# Mutations in an antibody Fv against a Streptomyces RidA family protein

The target was a RidA family protein from Streptomyces. Its site consisted mainly of helices, with adjoining loops and a short stretch of strand.

Target sequence: MPLDAHGKLVGEGDAVRQARQVVANLEEQLRAVGSGLAHVVATDVYVVSTDPAALSAVWDVVESSGLSTGPHSSTLLGVACLGYTGQLVEITATAVVPEPS

Starting Fv: VH: EVKLEESGGGLVQPGGSMKLSCVASRFPFEYFIMNWVRQSPEKGLEWVAQIAAKASGSATHYAESVKGRFTISRDDSKSSVYLQMNNLRAEDTGIYYCTGYVMENWGQGTLVTVSA VL: DIVMTQAAPSVPVTPGESVSISCRSSKSLQESFMGIKLYWFLQRPGQSPQLLIYRGTYLHSGVPDRFSGSGSGTAFTLRISRVEAEDVGVYYCMQADKTPATFGAGTKLELK

Here is the predicted structure of the unmutated complex.
Amino acid sequence: MPLDAHGKLVGEGDAVRQARQVVANLEEQLRAVGSGLAHVVATDVYVVSTDPAALSAVWDVVESSGLSTGPHSSTLLGVACLGYTGQLVEITATAVVPEPS
Amino acid sequence: EVKLEESGGGLVQPGGSMKLSCVASRFPFEYFIMNWVRQSPEKGLEWVAQIAAKASGSATHYAESVKGRFTISRDDSKSSVYLQMNNLRAEDTGIYYCTGYVMENWGQGTLVTVSA
Amino acid sequence: DIVMTQAAPSVPVTPGESVSISCRSSKSLQESFMGIKLYWFLQRPGQSPQLLIYRGTYLHSGVPDRFSGSGSGTAFTLRISRVEAEDVGVYYCMQADKTPATFGAGTKLELK
Repeated sequence: MPLDAHGKLVGEGDAVRQARQVVANLEEQLRAVGSGLAHVVATDVYVVSTDPAALSAVWDVVESSGLSTGPHSSTLLGVACLGYTGQLVEITATAVVPEPS
Repeated sequence: EVKLEESGGGLVQPGGSMKLSCVASRFPFEYFIMNWVRQSPEKGLEWVAQIAAKASGSATHYAESVKGRFTISRDDSKSSVYLQMNNLRAEDTGIYYCTGYVMENWGQGTLVTVSA
Repeated sequence: DIVMTQAAPSVPVTPGESVSISCRSSKSLQESFMGIKLYWFLQRPGQSPQLLIYRGTYLHSGVPDRFSGSGSGTAFTLRISRVEAEDVGVYYCMQADKTPATFGAGTKLELK
């Protein structure tokens, strides 16, 4: 979710700014469970838009981040809405939790 | 909106050294690739160096014209990217910008003049 | 390295006219997911470059729809319909298909 540390929406009306925050939040969530972007095996990218330009802009954010690290499946979809008021972007990931050394 | 502010430029003699800084704000800097791009009247716009996101090990890449002389680095705690420039040459003269991955955001630039 | 060539160093135009700015790459740019990694920038006098068009055809936020991008392979075009005074500046193409990213030399749009 494109929320800051206080639970407030970042980048209202701005899918690219929301995408940047979602990447940051996803990486922190993966790290908190002992994983990381290098261990992601699948991602799903959702954008509230019917305009391919908006999807392409969000995809550039994904490619500029650690989400582009390592091989994994990715899906990019335009959707009618997301669950949080004003939310334009969501990214979910499936990742392996590496064994402790 | 994303804000990038370069600093550290100035006049330097050939063979000299200089370190450029760029402070990024209004976005989660440590998760994203950053670039240095320079502009001169003679060569126009030229990509110089790139540093990957923290999660990608902050891997670095350089243009052949600067490889071995320039070092890009980042300090994610300060939301900053740096360019250490050694053994400077006249052809390194230009305005240096820090940018995003596909040059979607640009700072205002800092002028580097290499003159005998 | 992929060399980007903008054959016209300047293009004079009368306000209200349409203009096209050409860019050619020394190698074919690969079709990729969500478009070809070709980008157009405008640098107005005294300013930093700003993104106009990304991935060949998509308008960056806030860019008027009188701008459009087209092309594939080695040949790319930026078209400006009904040129306005604010469109004056230098237009650059850039490819990000293969490292290193490379720019054209620029095409200056001048009002007659």

All structures and outcomes described here were predicted by a model, and none was tested experimentally. Antibody residues are marked HC (heavy chain) or LC (light chain), and unmarked residues belong to the target. Numbering is sequential along each chain. Each candidate was built from and compared with the parent, the best design at that point.

1. The first candidate combined HC Y31V, HC A52R and LC F33R. The CDR-H1 tyrosine had rested against A24 and E27 and hydrogen-bonded to E28, the CDR-H2 alanine had no stable contact, and the CDR-L1 phenylalanine lay against W59 and L76. Predicted binding was stronger, and this became the parent. The valine contacted V23, A24, E27 and L37 and formed a backbone hydrogen bond with G66, suggesting that a smaller side chain let the loop settle closer. HC R52 hydrogen-bonded to S68, and LC R33 to the S74 backbone.

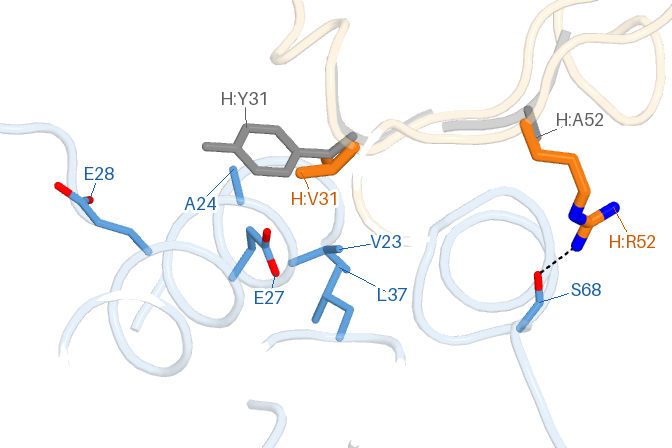
HC Y31V and HC A52R near V23, A24, E27, L37 and S68, with old side chains gray, new ones orange and target residues blue. Throughout, dashed lines are the polar contacts of just the one model drawn; some don't hold up in repeat predictions, and the text doesn't count them.

2. HC E30Q, HC V31T, HC E104Q and LC M34N altered, respectively, a salt bridge to R31, the valine beside V23 and L37, a glancing contact with S64, and a methionine against P52, L55, S56 and L76. The candidate ranked far lower. It could not be placed reliably on the target, possibly because two hydrophobic contacts had turned polar.

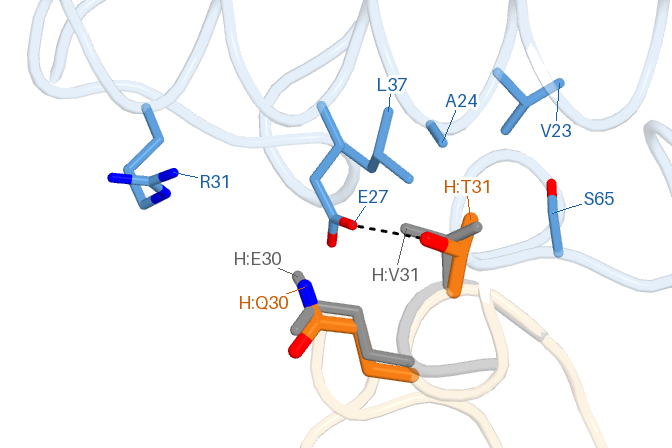
HC V31T and HC E30Q with V23, E27, R31 and L37.

3. HC F32L and HC Y101H were combined with LC K37H and LC Y58V. HC F32 had nestled among R20, V61, S64 and S65, and HC Y101 against E63 and S64. LC K37 had paired with E63, while LC Y58 covered P52, A53 and S56. The set was computed to be highly unfavorable. No dependable binding geometry emerged, and the loss could not be assigned to one mutation.

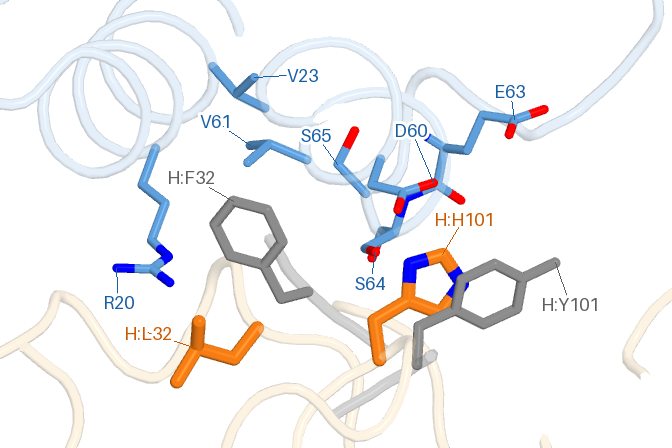
HC F32L and HC Y101H, overlaid on the parent's pose, with R20, V61, E63 and S64.

4. CDR-H3 received HC Y101K, HC E104D and HC N105T. The tyrosine had leaned on E63 and S64, whereas the glutamate only grazed S64 and the asparagine R20. Predicted binding was much weaker. The lysine hydrogen-bonded to the E63 backbone, the aspartate formed a salt bridge with R20, and the threonine had no lasting contact. The new polar bonds may not have compensated for the missing ring.

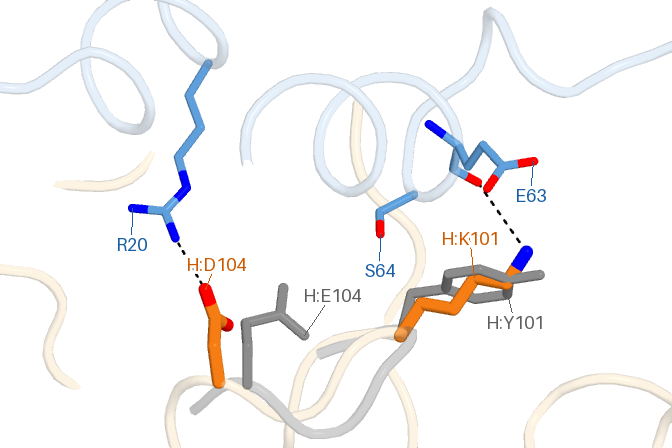
HC Y101K and HC E104D with R20, E63 and S64.

5. LC R33F restored the starting residue where arginine had contacted W59, S74 and L76. The ranking was essentially unchanged, and the parent was kept. Phenylalanine still met W59 and L76 but lacked the bond to the S74 backbone, so the first candidate's gain probably came from its HC mutations.

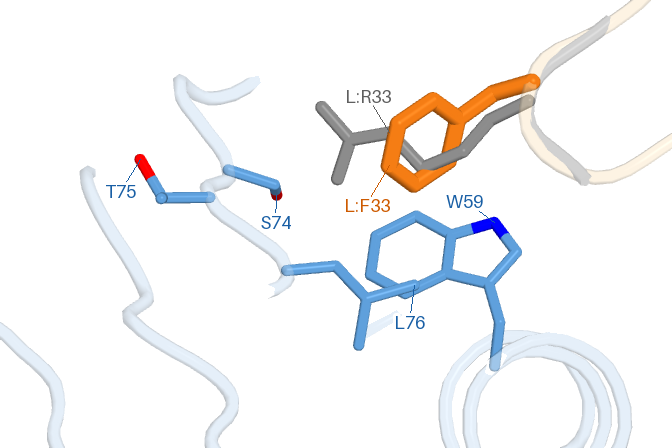
LC R33F beside W59, S74, T75 and L76.

6. HC Y101R alone replaced the tyrosine lying against E63 and S64. This candidate ranked far below the parent. Arginine touched the same residues, so the contacts did not explain the loss. The shape and rigidity of tyrosine may have mattered more than a positive charge near E63.

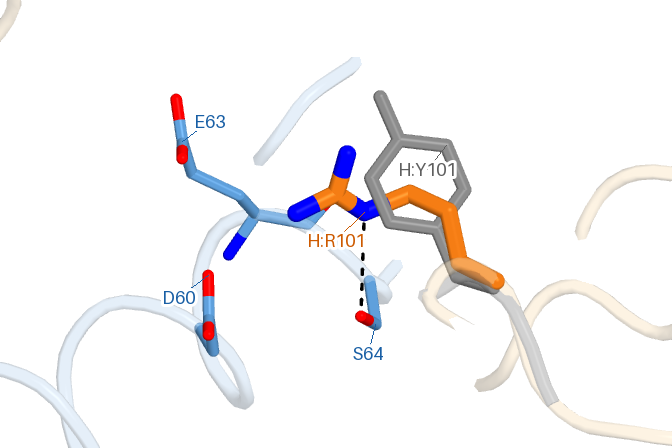
HC Y101R beside D60, E63 and S64.

7. HC E30W, HC F32K and HC I33T were introduced with LC R33W. The old HC residues had, in order, paired with R31, sat between R20 and V61, and held S64 by packing and a backbone hydrogen bond; the LC arginine adjoined W59. Predicted binding was far weaker, with no well-defined complex. Burying a lysine beside the positive R20 was one plausible cause.

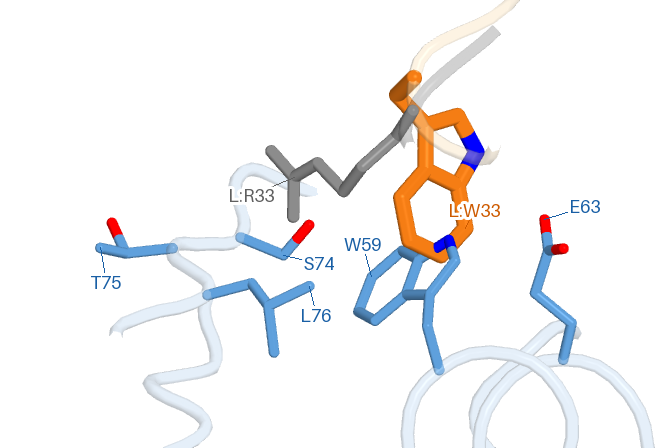
LC R33W, overlaid on the parent's pose, with W59, S74 and L76.

8. HC F32D put an aspartate in place of the ring surrounded by R20, V61, S64 and S65. The mutation was computed to be strongly unfavorable, and the Fv's placement became uncertain. Although aspartate could in principle pair with R20, this position apparently needed hydrophobic bulk.

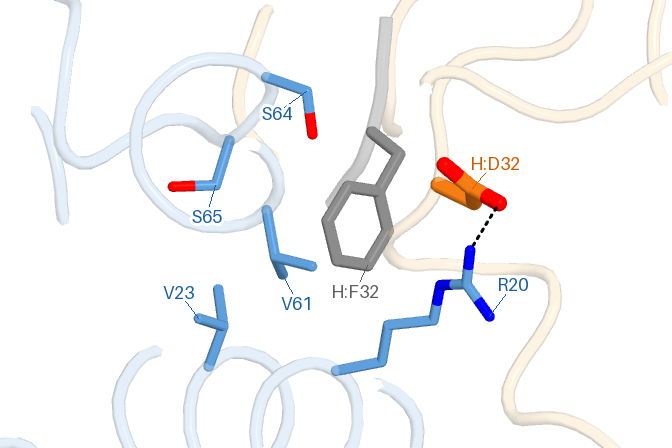
HC F32D among R20, V23, V61, S64 and S65.

9. HC E30D, HC Y101L and LC Y58R changed the glutamate paired with R31, the tyrosine on E63 and S64, and the CDR-L2 tyrosine over P52, A53 and S56. The result ranked much lower. Aspartate lost the salt bridge and leucine retained only S64. LC R58 contacted P52 and A53 and hydrogen-bonded to S56, while LC R33 lost its packing against W59 and L76. Given candidate 6, removing HC Y101 probably contributed.

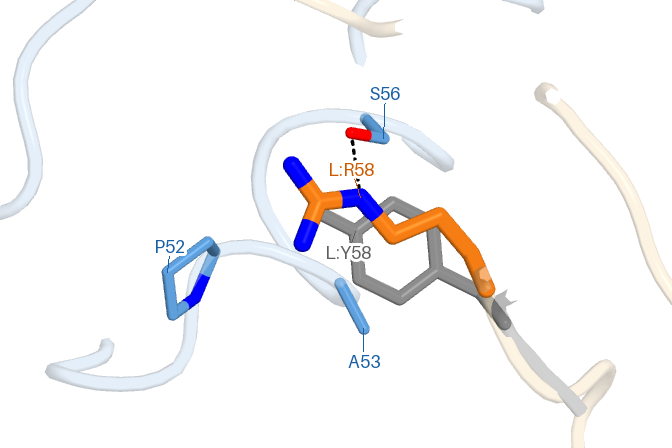
LC Y58R beside P52, A53 and S56.

10. This candidate carried HC F32L, HC A53T, HC A55R and LC Y54A. The phenylalanine had adjoined R20 and V61, and the two alanines lightly brushed the region around G66 and L37. The framework tyrosine had contacted S56 and A57 and hydrogen-bonded to the target's A53 backbone. Much weaker binding was predicted, without a reliable orientation. Losing both aromatic side chains was a likely contributor, though neither change was isolated.

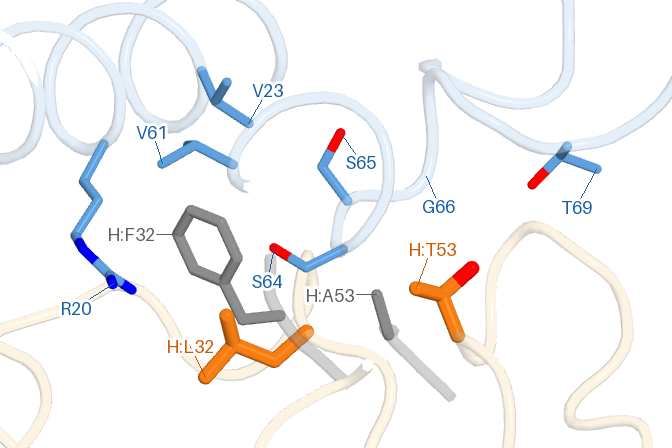
HC F32L and HC A53T with R20, V61, S64 and G66.

11. LC Y58W enlarged the ring covering P52, A53 and S56. It ranked lower than the parent. Tryptophan kept those contacts and hydrogen-bonded to S56, but the LC M34 backbone lost its own bond to that serine, suggesting that the larger ring disturbed the neighboring loop.

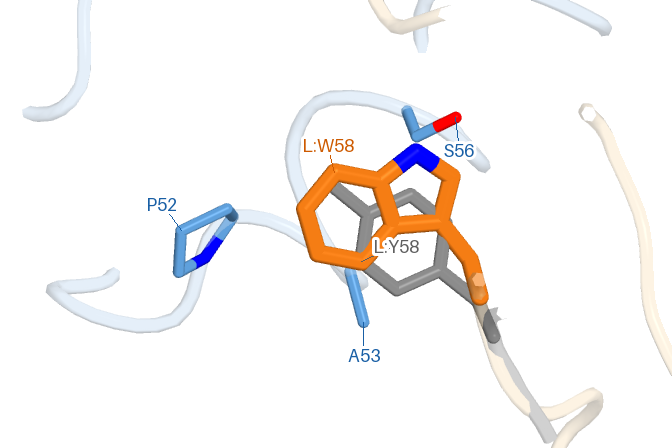
LC Y58W beside P52, A53 and S56.

12. LC M34G removed the CDR-L1 side chain that had reached P52, L55, S56 and L76. The change was computed to be favorable and was carried forward. Glycine gave up that packing but kept the backbone hydrogen bond to S56, and HC V102 gained contact with D60. Less bulk or greater backbone freedom may have let the Fv seat better.

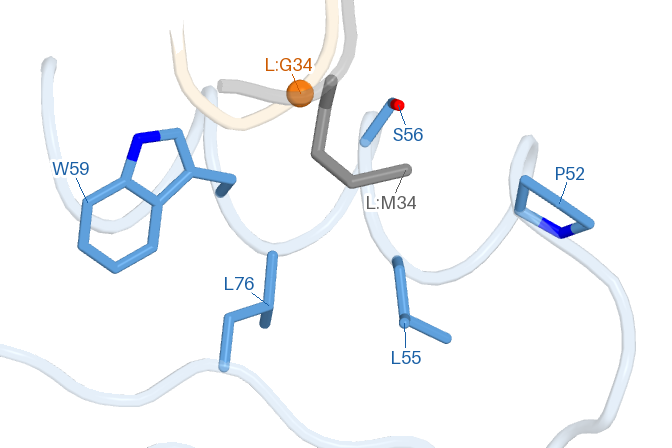
LC M34G with P52, L55, S56, W59 and L76.

13. HC F32W, HC N105Y, LC R33S and LC Y58S were made together. The HC positions had supplied the ring against V61 and a faint contact with R20, while the LC positions had covered the patches around W59 and P52. Predicted binding was far weaker than for the new parent. No trustworthy arrangement was found; crowding by tryptophan and lost packing at the serines were both possible reasons.

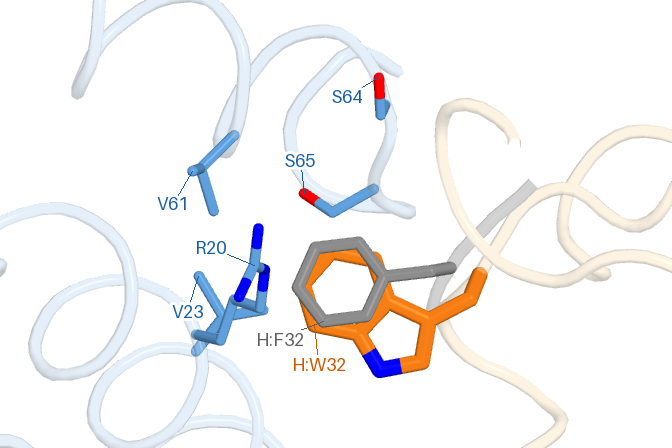
HC F32W among R20, V23, V61, S64 and S65.

14. HC V31H and HC S56T accompanied LC Y54T and LC R55H. The valine had engaged V23, L37 and G66, and the serine had hydrogen-bonded to T69. The tyrosine had lain along S56 and A57, and the arginine had formed salt bridges with D60 and E63. The combination ranked lower. HC H31 hydrogen-bonded to E27, HC T56 met G66 and T69, LC T54 only skimmed A57, and LC H55 hydrogen-bonded to D60. Lost packing and salt bridges probably outweighed these contacts.

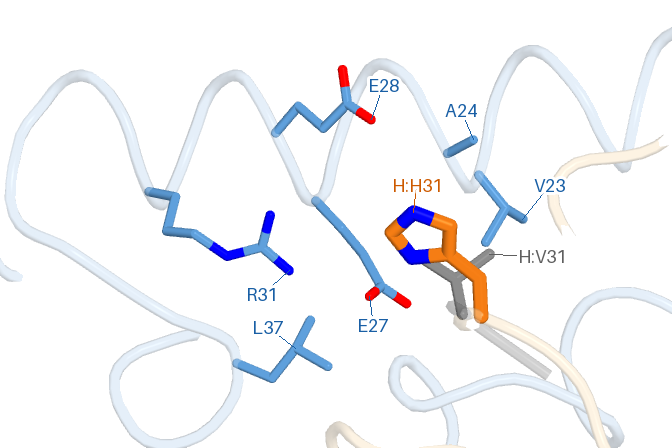
HC V31H with V23, A24, E27 and L37.

15. HC E30R, HC R52K and LC R33F replaced residues bonded to R31, S68 and the S74 backbone, respectively. Predicted binding was about the same, and the parent stayed. HC R30 paired with E27 and hydrogen-bonded to the A24 backbone, HC K52 made no persistent contact, and LC F33 spread across W59, S74, T75 and L76. Gains and losses may have balanced.

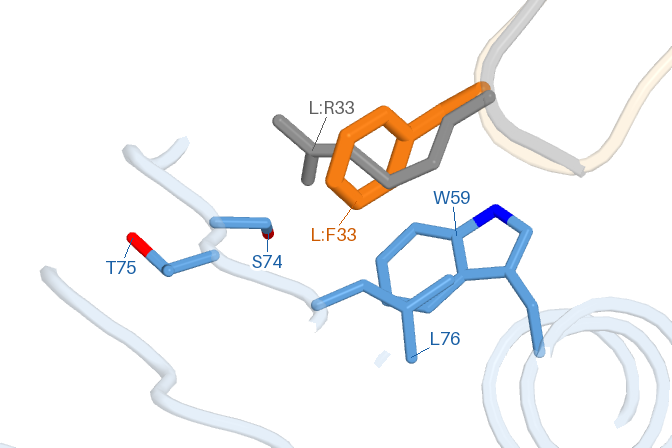
LC R33F with W59, S74, T75 and L76.

16. HC V102T introduced a hydroxyl into the CDR-H3 side chain resting on D60. It was computed to be roughly neutral and was not adopted. Threonine kept the contact, presumably because it resembles valine in shape. A salt bridge appeared between HC E104 and R20 without evident benefit.

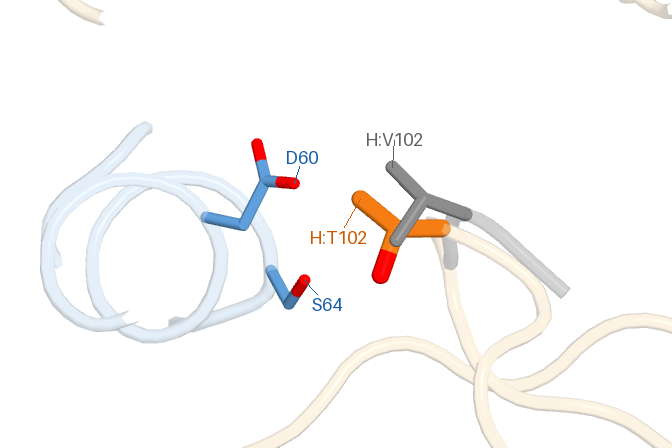
HC V102T beside D60 and S64.

17. HC E30S, HC A53P, HC S56T and HC V102T were combined. The old residues had, in order, paired with R31, grazed G66, hydrogen-bonded to T69 and rested on D60. This candidate ranked higher and became the parent. Serine had no stable contact, but proline packed against G66, HC T56 reached L37, A38, G66 and T69, and HC R52 added a hydrogen bond to T69. HC T102 stayed on D60, and HC E104 again paired with R20. Since HC V102T alone had been neutral, a closer CDR-H2 fit was a plausible explanation, although the other mutations were not separated.

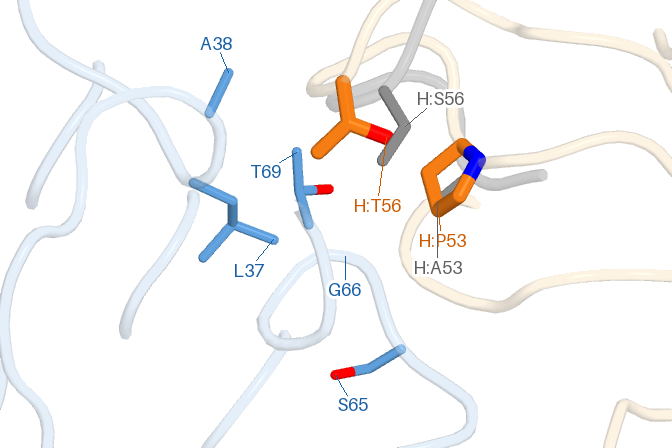
HC S56T and HC A53P with L37, A38, G66 and T69.

Candidate 17 was the best design overall and ranked far above the start, with a confidently predicted interface. It carried HC E30S, HC Y31V, HC A52R, HC A53P, HC S56T, HC V102T, LC F33R and LC M34G.

Final Fv: VH: EVKLEESGGGLVQPGGSMKLSCVASRFPFSVFIMNWVRQSPEKGLEWVAQIRPKATGSATHYAESVKGRFTISRDDSKSSVYLQMNNLRAEDTGIYYCTGYTMENWGQGTLVTVSA VL: DIVMTQAAPSVPVTPGESVSISCRSSKSLQESRGGIKLYWFLQRPGQSPQLLIYRGTYLHSGVPDRFSGSGSGTAFTLRISRVEAEDVGVYYCMQADKTPATFGAGTKLELK

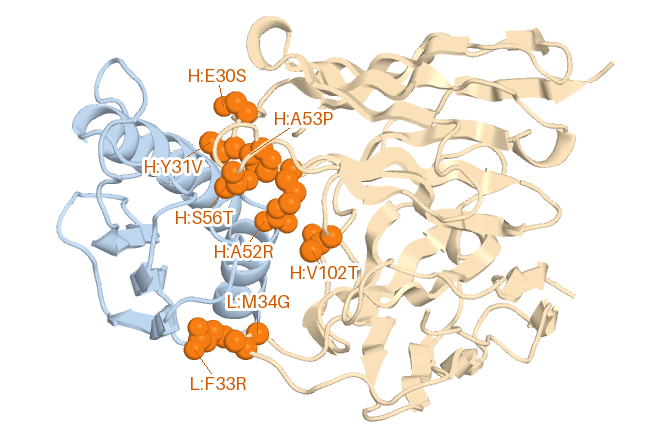
The final complex, with the target pale blue, the Fv pale orange and side chains that differ from the start as orange spheres.

Against this target, the predictions favored two aromatic anchors: phenylalanine at HC 32, between R20 and V61, and tyrosine at HC 101, against S64. The best designs also kept the backbone bond from HC I33 to S64, positive LC K37 and LC R55 at the acidic D60 and E63 patch, and LC Y54 and LC Y58 around S56. Around this core, the predictions favored glycine at LC 34 and, in combinations, a compact hydrophobic residue at HC 31 and arginine, proline and threonine at HC 52, 53 and 56, facing the loop from G66 to T69. LC 33 accepted arginine or phenylalanine, HC 102 accepted valine or threonine, and the salt bridge to R31 appeared dispensable. The predictions argued against enlarging LC Y58 to tryptophan and, most strongly, against trading either aromatic anchor for a charged side chain, even when an opposite charge lay nearby.